Researcher: The target is a ubiquitin-like domain-containing protein from Agaricineae: MPEITIQVVHGDDPFPDPSLSIESSSSVAELKEAIAAWWNIPTDEQLLVYYTQPLQDNNTLETYNIGNDSKVQLVMQIPGLIPIFFNNGSRKTPVRVRQKDTISQLKEYILQKEGTNPDTYTITYNSRSVNDYTTVRELGLKTYDNVYFSAK

The starting minibinder is: MSKREKIRKKILRLLKKIVERHPEIKDKEQMLKDTDEYLKTKTEEQLYEFLFVLIEFLYQEGLMELYEEVENE

Predicted structure:
């Protein structure tokens, strides 16, 4: 029985042992159950993607040519996350934020993703500087909105 | 064309650019076809969510210029 070892990748926060061994004939649903058991992530919150293909529960890993050392992206579909962009004029950084997050917390996510020091800039939204204590809810951020870098 | 159709076609244009850079993907035509059938069953909101997943993938791969190209077409 061919067992394979794959890498389950989750954004910029890799699991402390991202390797998972599973039979190549397993279904995607079985992989989701293994992920749920190993990392305590409910199956209904999992979207698995391989080279941009969404993995459908009824198909086998072999259907997608997933083999040893394949990197399968796990996207956690948590209700209440808002996908937005941090825009520095030349690049957009995709970020997911919660309604309760402050601009300070958004800056921390940006530091983790690209290393930009939060003390060197302010966030602007709708052409106005935003206080670091303002929440996403108070600001009214919508899906795909841009928040902008403004050097101090 | 409807907003839903515009988003679906944008996703497909982006997927085509991505798969062309990945020789390890076999039968690229079938993969694009299967993904399009998947996308046809999705709402506008679900399509925007899937597009953002692709954008996150591009960011992780250092390929955000592909998203910018599709946005400018």
């Amino acid at each position: 029985m061919p067992e394979i070892t794959i890498q389950v990748v989750h954004g910029d926060d890799p699991f402390p042992d991202p390797s998972l061994s599973i039979e190549s004939s397993s279904s995607v649903a079985e992989l989701k159950e293994a992920i749920a058991a190993w990392w305590n992530i409910p199956t209904d919150e999992q979207l698995l993607v391989y080279y941009t293909q969404p993995l459908q529960d009824n198909n086998t890993l072999e259907t997608y040519n997933i083999g040893n050392d394949s990197k399968v992206q796990l996207v956690m579909q948590i209700p209440g996350l808002i996908p937005i962009f941090f825009n520095n004029g030349s690049r957009k950084t995709p970020v997911r934020v919660r309604q309760k997050d402050t601009i300070s917390q958004l800056k921390e996510y940006i530091l983790q993703k690209e290393g930009t020091n939060p003390d060197t800039y302010t966030i602007t939204y709708n052409s106005r500087s935003v206080n670091d204590y303002t929440t996403v809810r108070e600001l009214g951020l919508k899906t795909y909105d841009n928040v902008y870098f403004s050097a101090k | 064309m409807s907003k839903r159709e515009k988003i679906r076609k944008k996703i497909l244009r982006l997927l085509k650019k991505i798969v062309e850079r990945h020789p390890e993907i076999k039968d690229k035509e079938q993969m694009l076809k299967d993904t399009d059938e998947y996308l046809k069953t999705k709402t506008e909101e679900q399509l925007y969510e899937f597009l953002f997943v692709l954008i996150e993938f591009l960011y992780q791969e250092g390929l955000m210029e592909l998203y910018e190209e599709v946005e400018n077409e």

How does it sit?

Modeller: Every structure and outcome here is computed, and none is measured. Binder helix 3 supplies most of the interface, lying against target Val75, Phe85, Pro94, Arg96 and Tyr144. Helices 1 and 2 and their connecting loop meet the target loop around Tyr51 and Thr52, while helix 4 reaches target Phe85 and Lys92. Each step makes substitutions in the template, the best binder so far.

Researcher: What do Tyr38→Trp and Phe52→Tyr do?

Modeller: Tyr38 touches target Pro54 and Gln56, and Phe52 nestles among target Pro83, Phe85, Pro94 and Arg96. The ranking is essentially unchanged, so the template stays. Trp38 adds target Leu47, and Tyr52 hydrogen-bonds to the target backbone at Ile84 and Val95. Lost packing on target Tyr144 may offset these gains.

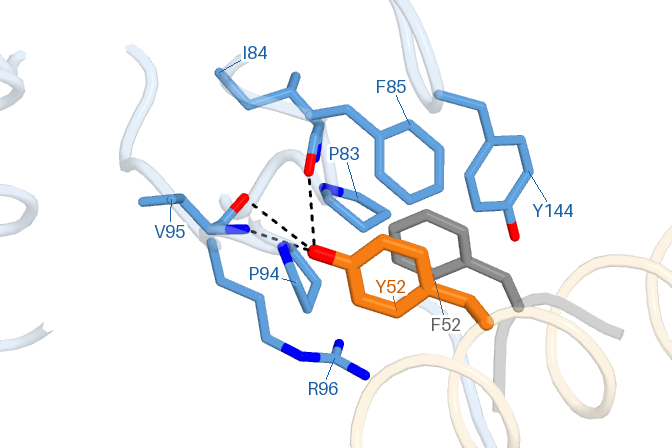
Phe52→Tyr beside target Ile84, Val95 and Arg96, with the old side chain gray, the new orange and target residues blue. Here and below, any dashes link polar atoms that lie close in one sampled model; the text follows the consensus of the predictions, so the two can differ.

Researcher: And Tyr59→Arg with Glu68→Lys?

Modeller: Tyr59 rests on target Thr93, Pro94 and Lys113, while Glu68 grazes target Lys92. The pair ranks far lower. No reliable pose emerges, possibly because both substitutions bring positive charge toward target lysines.

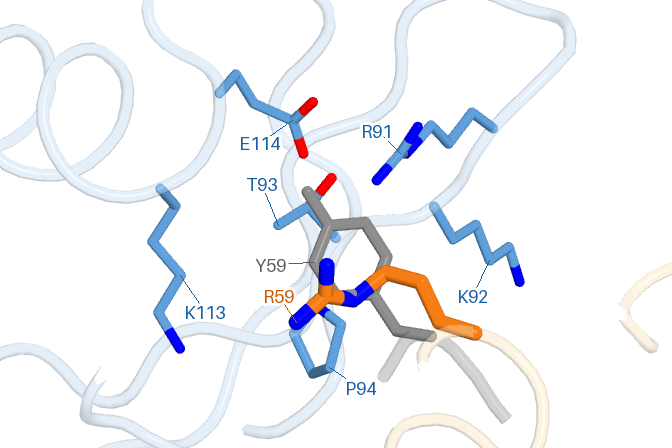
Tyr59→Arg near target Thr93, Pro94 and Lys113.

Researcher: What about Glu24→Trp, Phe50→Gln and Tyr67→Ile?

Modeller: Glu24 hydrogen-bonds to target Tyr51, Phe50 meets target Pro54, and Tyr67 meets target Phe85. This step is predicted to diminish binding. The binder shifts, with Trp24 against target Asp69, Ser70 and Lys71. Gln50 and Ile67 make little contact, so lost aromatic packing may contribute.

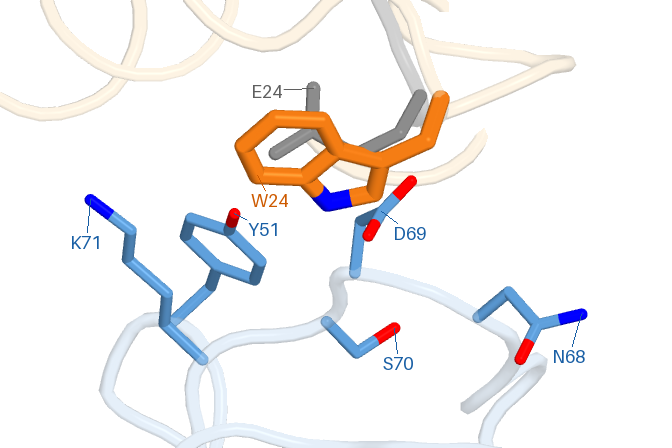
Glu24→Trp near target Tyr51, Asp69 and Lys71, with the old binder overlaid on the new pose.

Researcher: How do Leu15→Gln, Glu49→Tyr and Glu56→Asn fare?

Modeller: Leu15 touches target Thr52, and both glutamates form salt bridges with target Arg96. The combination ranks higher and becomes the template. Gln15 hydrogen-bonds to the side chain and backbone of target Thr52. Tyr49 lies against target Gln77 and Ile78, bonding to the latter's backbone, and Asn56 bonds to target Lys113. Together these apparently outweigh the salt bridges.

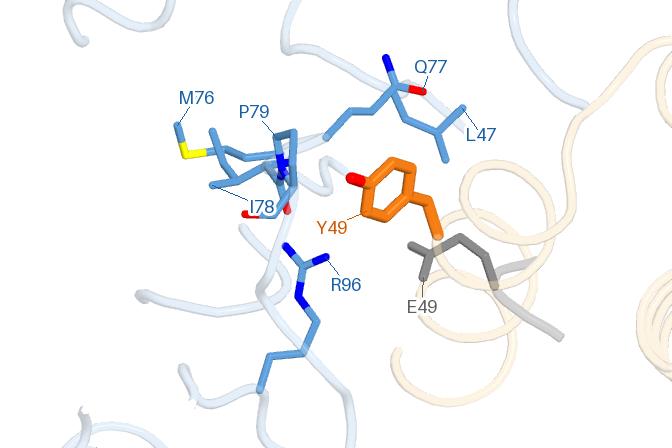
Glu49→Tyr among target Gln77, Ile78 and Arg96.

Researcher: What follows from Glu24→Tyr and Leu54→Met?

Modeller: Glu24 bonds to target Tyr51, and Leu54 leans on target Thr52. The pair is computed to be unfavorable. Met54 keeps its contact, but Tyr24 finds no stable partner, which points toward the missing hydrogen bond.

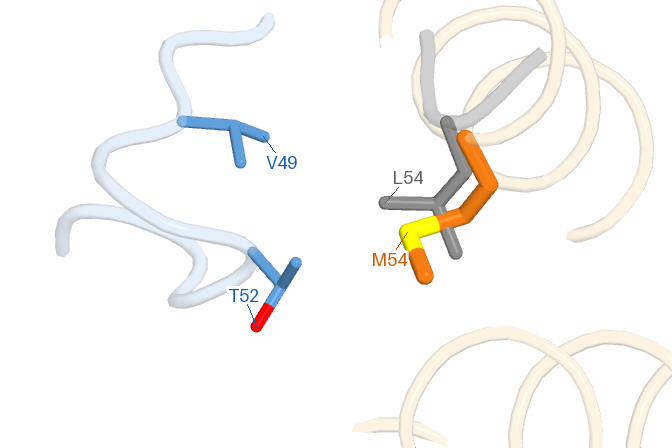
Leu54→Met beside target Val49 and Thr52.

Researcher: And Phe50→Trp, Val53→Tyr and Tyr67→Trp?

Modeller: Phe50 and Val53 share target Leu47 and Val49, and Tyr67 touches target Phe85. This variant ranks much lower. Both tryptophans keep their predecessors' partners, but Tyr53 loses target Leu47, and binder Phe52 leaves target Val75. The larger rings may keep helix 3 from seating closely.

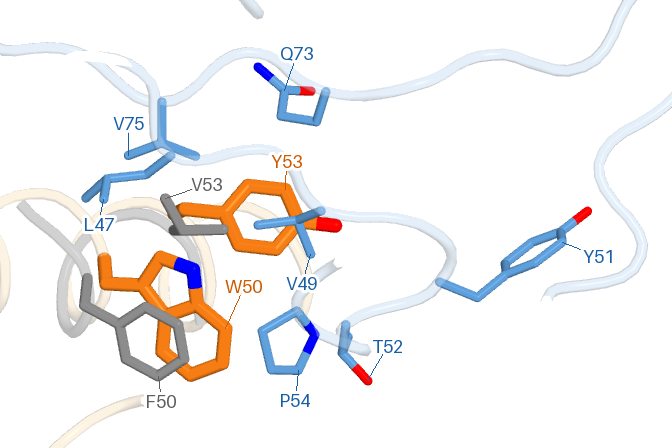
Phe50→Trp and Val53→Tyr near target Leu47, Val49 and Val75.

Researcher: What of Tyr38→Phe, Val53→Met and Asn56→Leu?

Modeller: Tyr38 touches target Pro54, Val53 sits among target Leu47, Val49, Gln73 and Val75, and Asn56 bonds to target Lys113. Predicted binding diminishes sharply. Phe38 retains its packing, Met53 trades target Leu47 for Leu74, and the Leu56 side chain cannot hydrogen-bond. Extra length at 53 or lost polarity at 56 could be responsible.

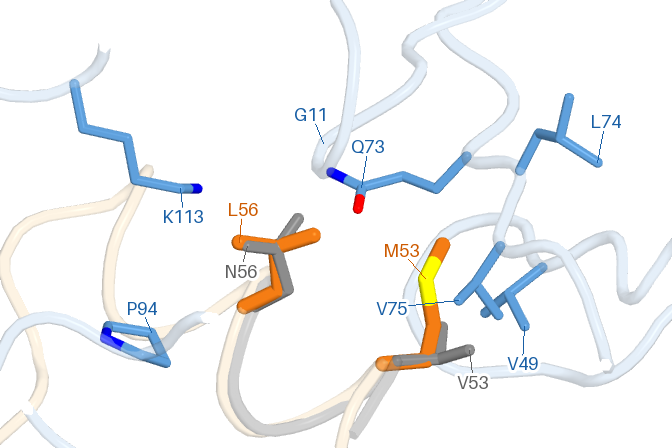
Val53→Met and Asn56→Leu near target Gly11, Val49 and Gln73.

Researcher: How about Leu51→Pro with Phe52→Met?

Modeller: Leu51 contacts target Tyr144, while Phe52 lies among target Val75, Pro83 and Pro94 through Arg96. The result is computed to be strongly unfavorable. Pro51 scarcely reaches Tyr144, and Met52 loses Val75. Proline probably disturbs helix 3, and methionine lacks the ring's broad face.

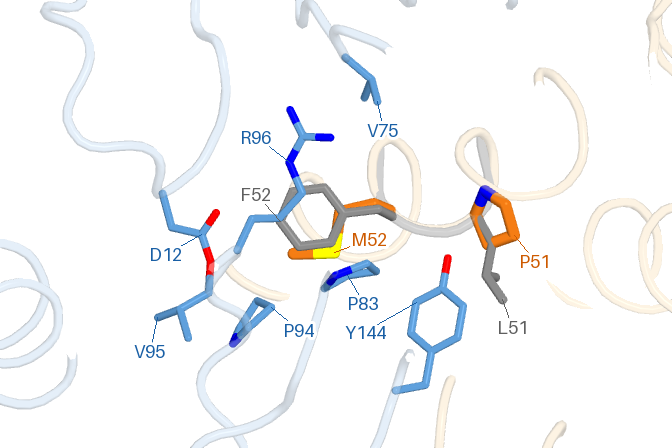
Leu51→Pro and Phe52→Met near target Val75, Pro94 and Tyr144.

Researcher: What happens with Gln15→Phe, Tyr38→His and Phe50→Leu?

Modeller: Gln15 bonds to target Thr52, and both aromatic residues touch target Pro54. The design ranks far below the template. Its placement is too uncertain to read contacts, though phenylalanine cannot supply glutamine's side-chain hydrogen bonds.

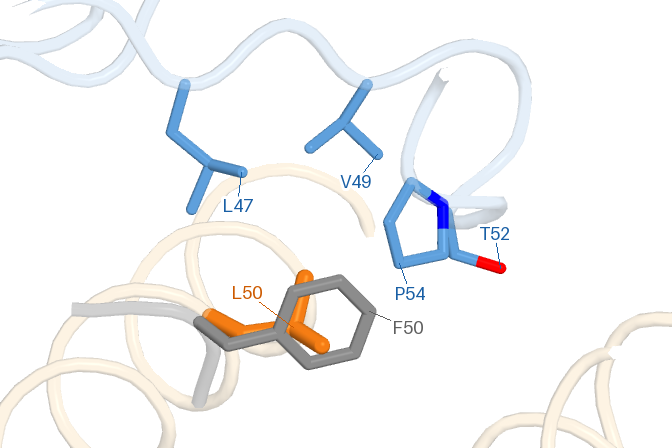
Phe50→Leu near target Leu47, Val49 and Pro54.

Researcher: And Ile25→Tyr, Asn56→Glu and Phe57→Val?

Modeller: Ile25 and Phe57 contact target Tyr51, and Asn56 meets target Gly11 and Lys113. These substitutions are predicted to diminish binding. Tyr25 holds on to Tyr51, which Val57 only brushes. Glu56 regains the salt bridge with target Arg96 but approaches target Asp12, so repulsion and thinner packing may both cost.

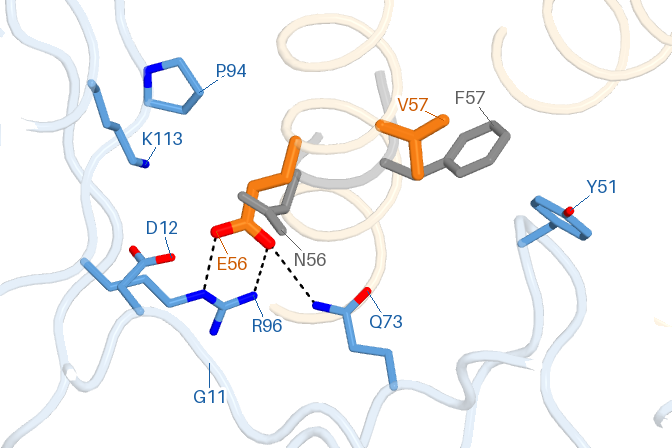
Asn56→Glu and Phe57→Val near target Asp12, Tyr51 and Arg96.

Researcher: What about Ile18→Asn and Glu24→Ile?

Modeller: Ile18 rests on target Thr52, and Glu24 bonds to target Tyr51. The pair ranks far lower. Asn18 hardly reaches Thr52, and Ile24 touches Tyr51 without a hydrogen bond, plausibly loosening the hold on this target loop.

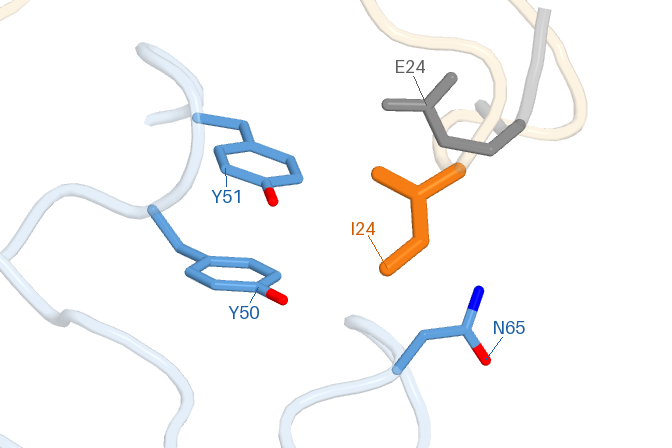
Glu24→Ile beside target Tyr50, Tyr51 and Asn65.

Researcher: How do Val53→Ala and Tyr59→Ser fare?

Modeller: Val53 contacts target Leu47, Val49, Gln73 and Val75, and Tyr59 covers target Thr93, Pro94 and Lys113. This step is predicted to boost binding and gives the new template. Ala53 keeps Val49 and Ser59 keeps Pro94, while the Ala53 backbone and binder Asn56 both hydrogen-bond to target Gln73. Smaller side chains may let the helix settle, although neither substitution can be credited alone.

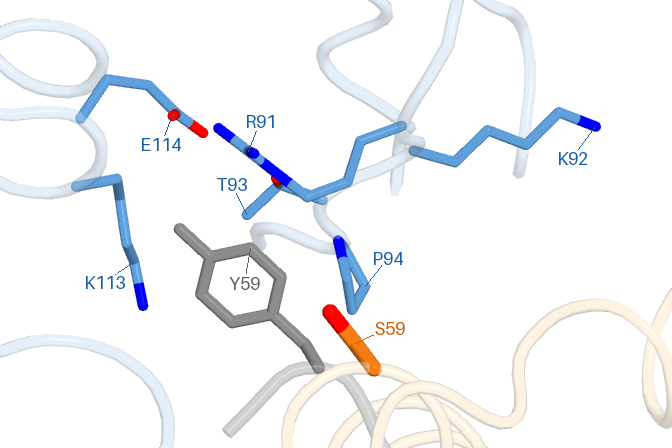
Tyr59→Ser near target Thr93, Pro94 and Lys113.

Researcher: What do Phe52→Asn and Glu68→Ser do?

Modeller: Phe52 touches target Gly11, Val75 and Pro94 through Arg96, and Glu68 now forms a salt bridge with target Lys92. The variant ranks lower. Asn52 makes only a backbone hydrogen bond to target Tyr144, and Ser68 just skims Lys92. Losing both ring packing and a charge pair is the likely cause.

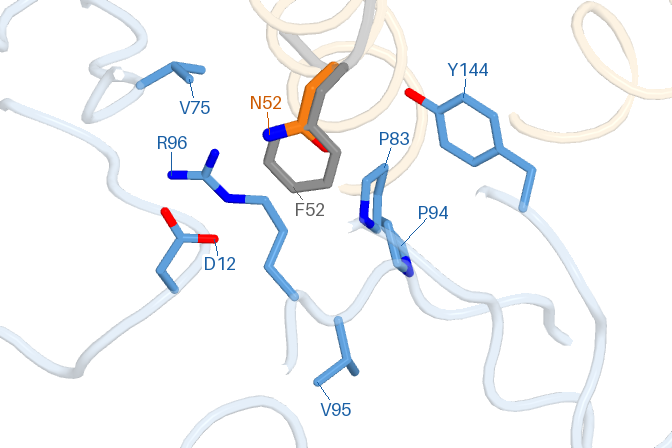
Phe52→Asn among target Val75, Pro94 and Tyr144.

Researcher: And Lys26→Leu, Phe52→Trp and Ile55→Met?

Modeller: Lys26 has no lasting target contact, Phe52 occupies that same site, and Ile55 meets target Phe85, Pro94 and Tyr144. The set is computed to be highly unfavorable. Leu26 remains unengaged, Met55 keeps the same partners, and Trp52 adds target Asp12 and Pro83 while leaving Gly11. These contacts do not explain the drop.

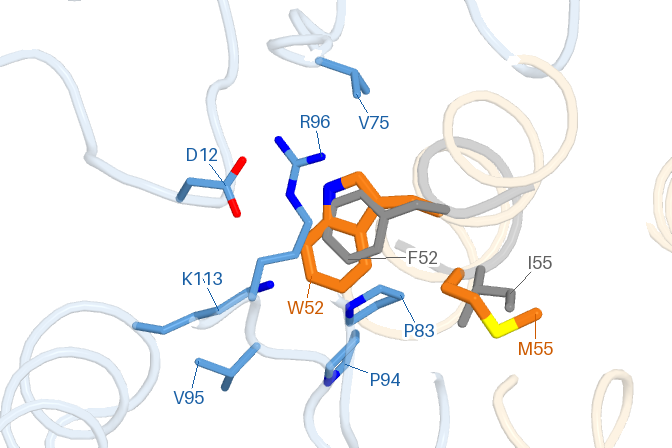
Phe52→Trp and Ile55→Met near target Asp12, Pro83 and Pro94.

Researcher: What of Phe50→Gln with Ala53→Lys?

Modeller: Phe50 covers target Leu47, Val49 and Pro54, and Ala53 also touches Val49. Binding is predicted to diminish greatly. There is no dependable pose, but this hydrophobic patch probably accommodates a polar amide and a long, charged side chain poorly.

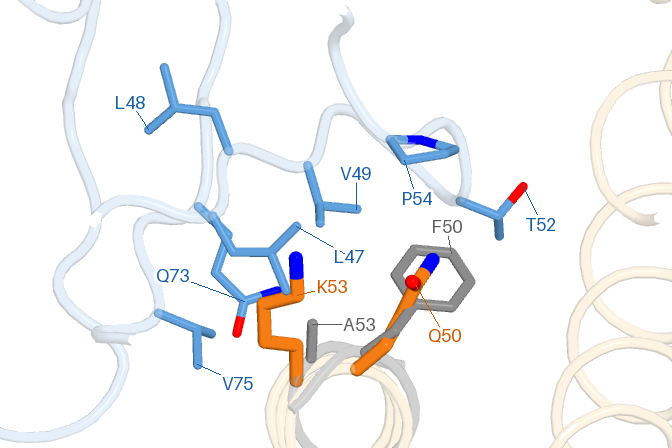
Phe50→Gln and Ala53→Lys overlaid on the earlier pose, near target Leu47, Val49 and Val75.

Researcher: How about Phe50→Val and Leu58→Ala?

Modeller: Phe50 spans that same patch, whereas Leu58 has no consistent target partner. The pair is computed to be favorable and is carried forward. Val50 touches only target Leu47, Ala58 stays off the target, and binder Ile25 regains target Tyr51. Less bulk may ease the fit, but the contacts offer no clear explanation.

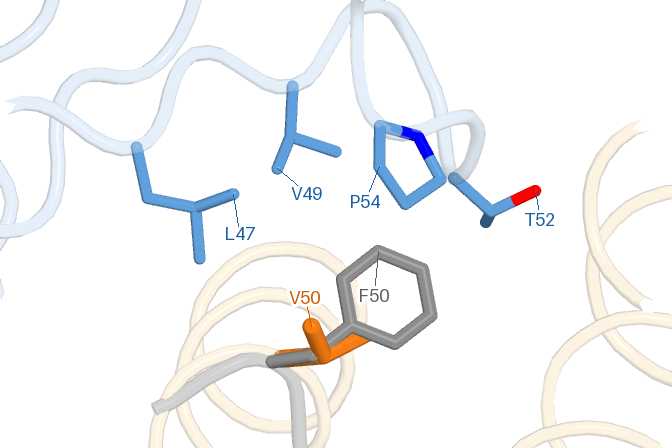
Phe50→Val beside target Leu47, Val49 and Pro54.

Researcher: What happens with Ile18→Arg, Asp34→Ala and Ser59→Lys?

Modeller: Ile18 contacts target Thr52, Asp34 grazes target Gln53, and Ser59 touches target Pro94 and bonds to the backbone of target Lys92. This ranks much lower, leaving the template in place. No trustworthy pose results. Long, positive side chains may suit neither 18 nor 59, echoing the earlier step with Arg59.

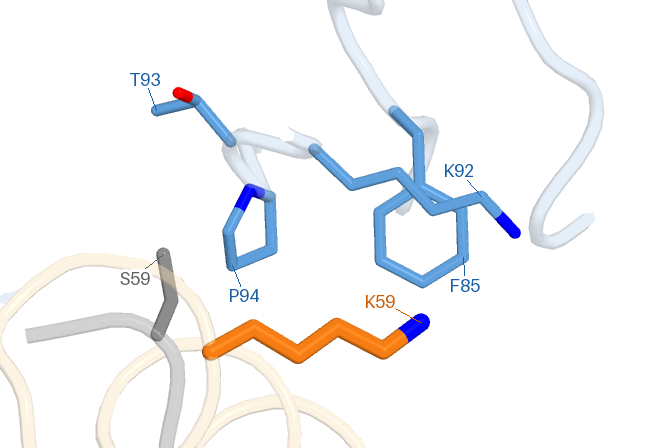
Ser59→Lys overlaid on the earlier pose, near target Lys92 and Pro94.

Researcher: Which design is best overall?

Modeller: It carries Leu15→Gln, Glu49→Tyr, Phe50→Val, Val53→Ala, Glu56→Asn, Leu58→Ala and Tyr59→Ser. It ranks far higher than the start, with a confidently predicted interface, and its sequence is: MSKREKIRKKILRLQKKIVERHPEIKDKEQMLKDTDEYLKTKTEEQLYYVLFALINFASQEGLMELYEEVENE

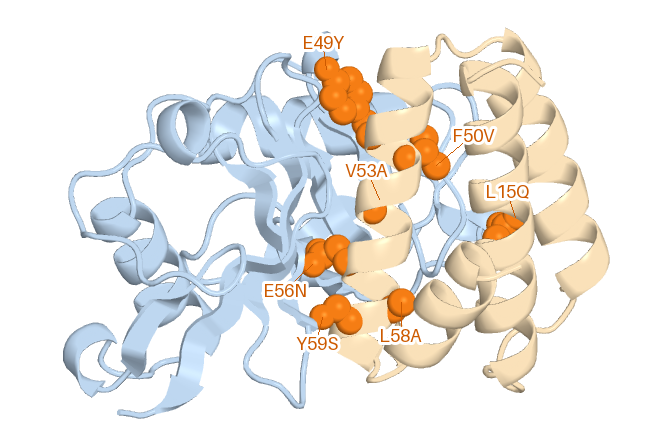
The final complex, with the target pale blue, the binder pale orange and side chains that differ from the start as orange spheres.

Researcher: What does this target want from a binder?

Modeller: The substitutions come in groups, so preferences at single positions are inferences. At target Tyr51 and Thr52, the predictions favor hydrogen bonds from binder Gln15 and Glu24, backed by hydrophobic Ile18, Ile25 and Phe57.

Along binder helix 3, they favor Tyr49 reaching target Ile78, a phenylalanine-sized ring at 52 against target Pro94 through Arg96, and Ile55 on target Phe85. Compact Val50 and Ala53 suit target Leu47 and Val49, and neutral, polar Asn56 suits target Gln73. Binder Ser59 and Glu68 engage the backbone and charge of target Lys92, respectively.

The predictions disfavor designs with bulk at binder position 53, glutamine at 50, proline within helix 3, methionine, asparagine or tryptophan at 52, hydrophobic replacements for Glu24, or positive charge at 59 and 68, near the target's lysines.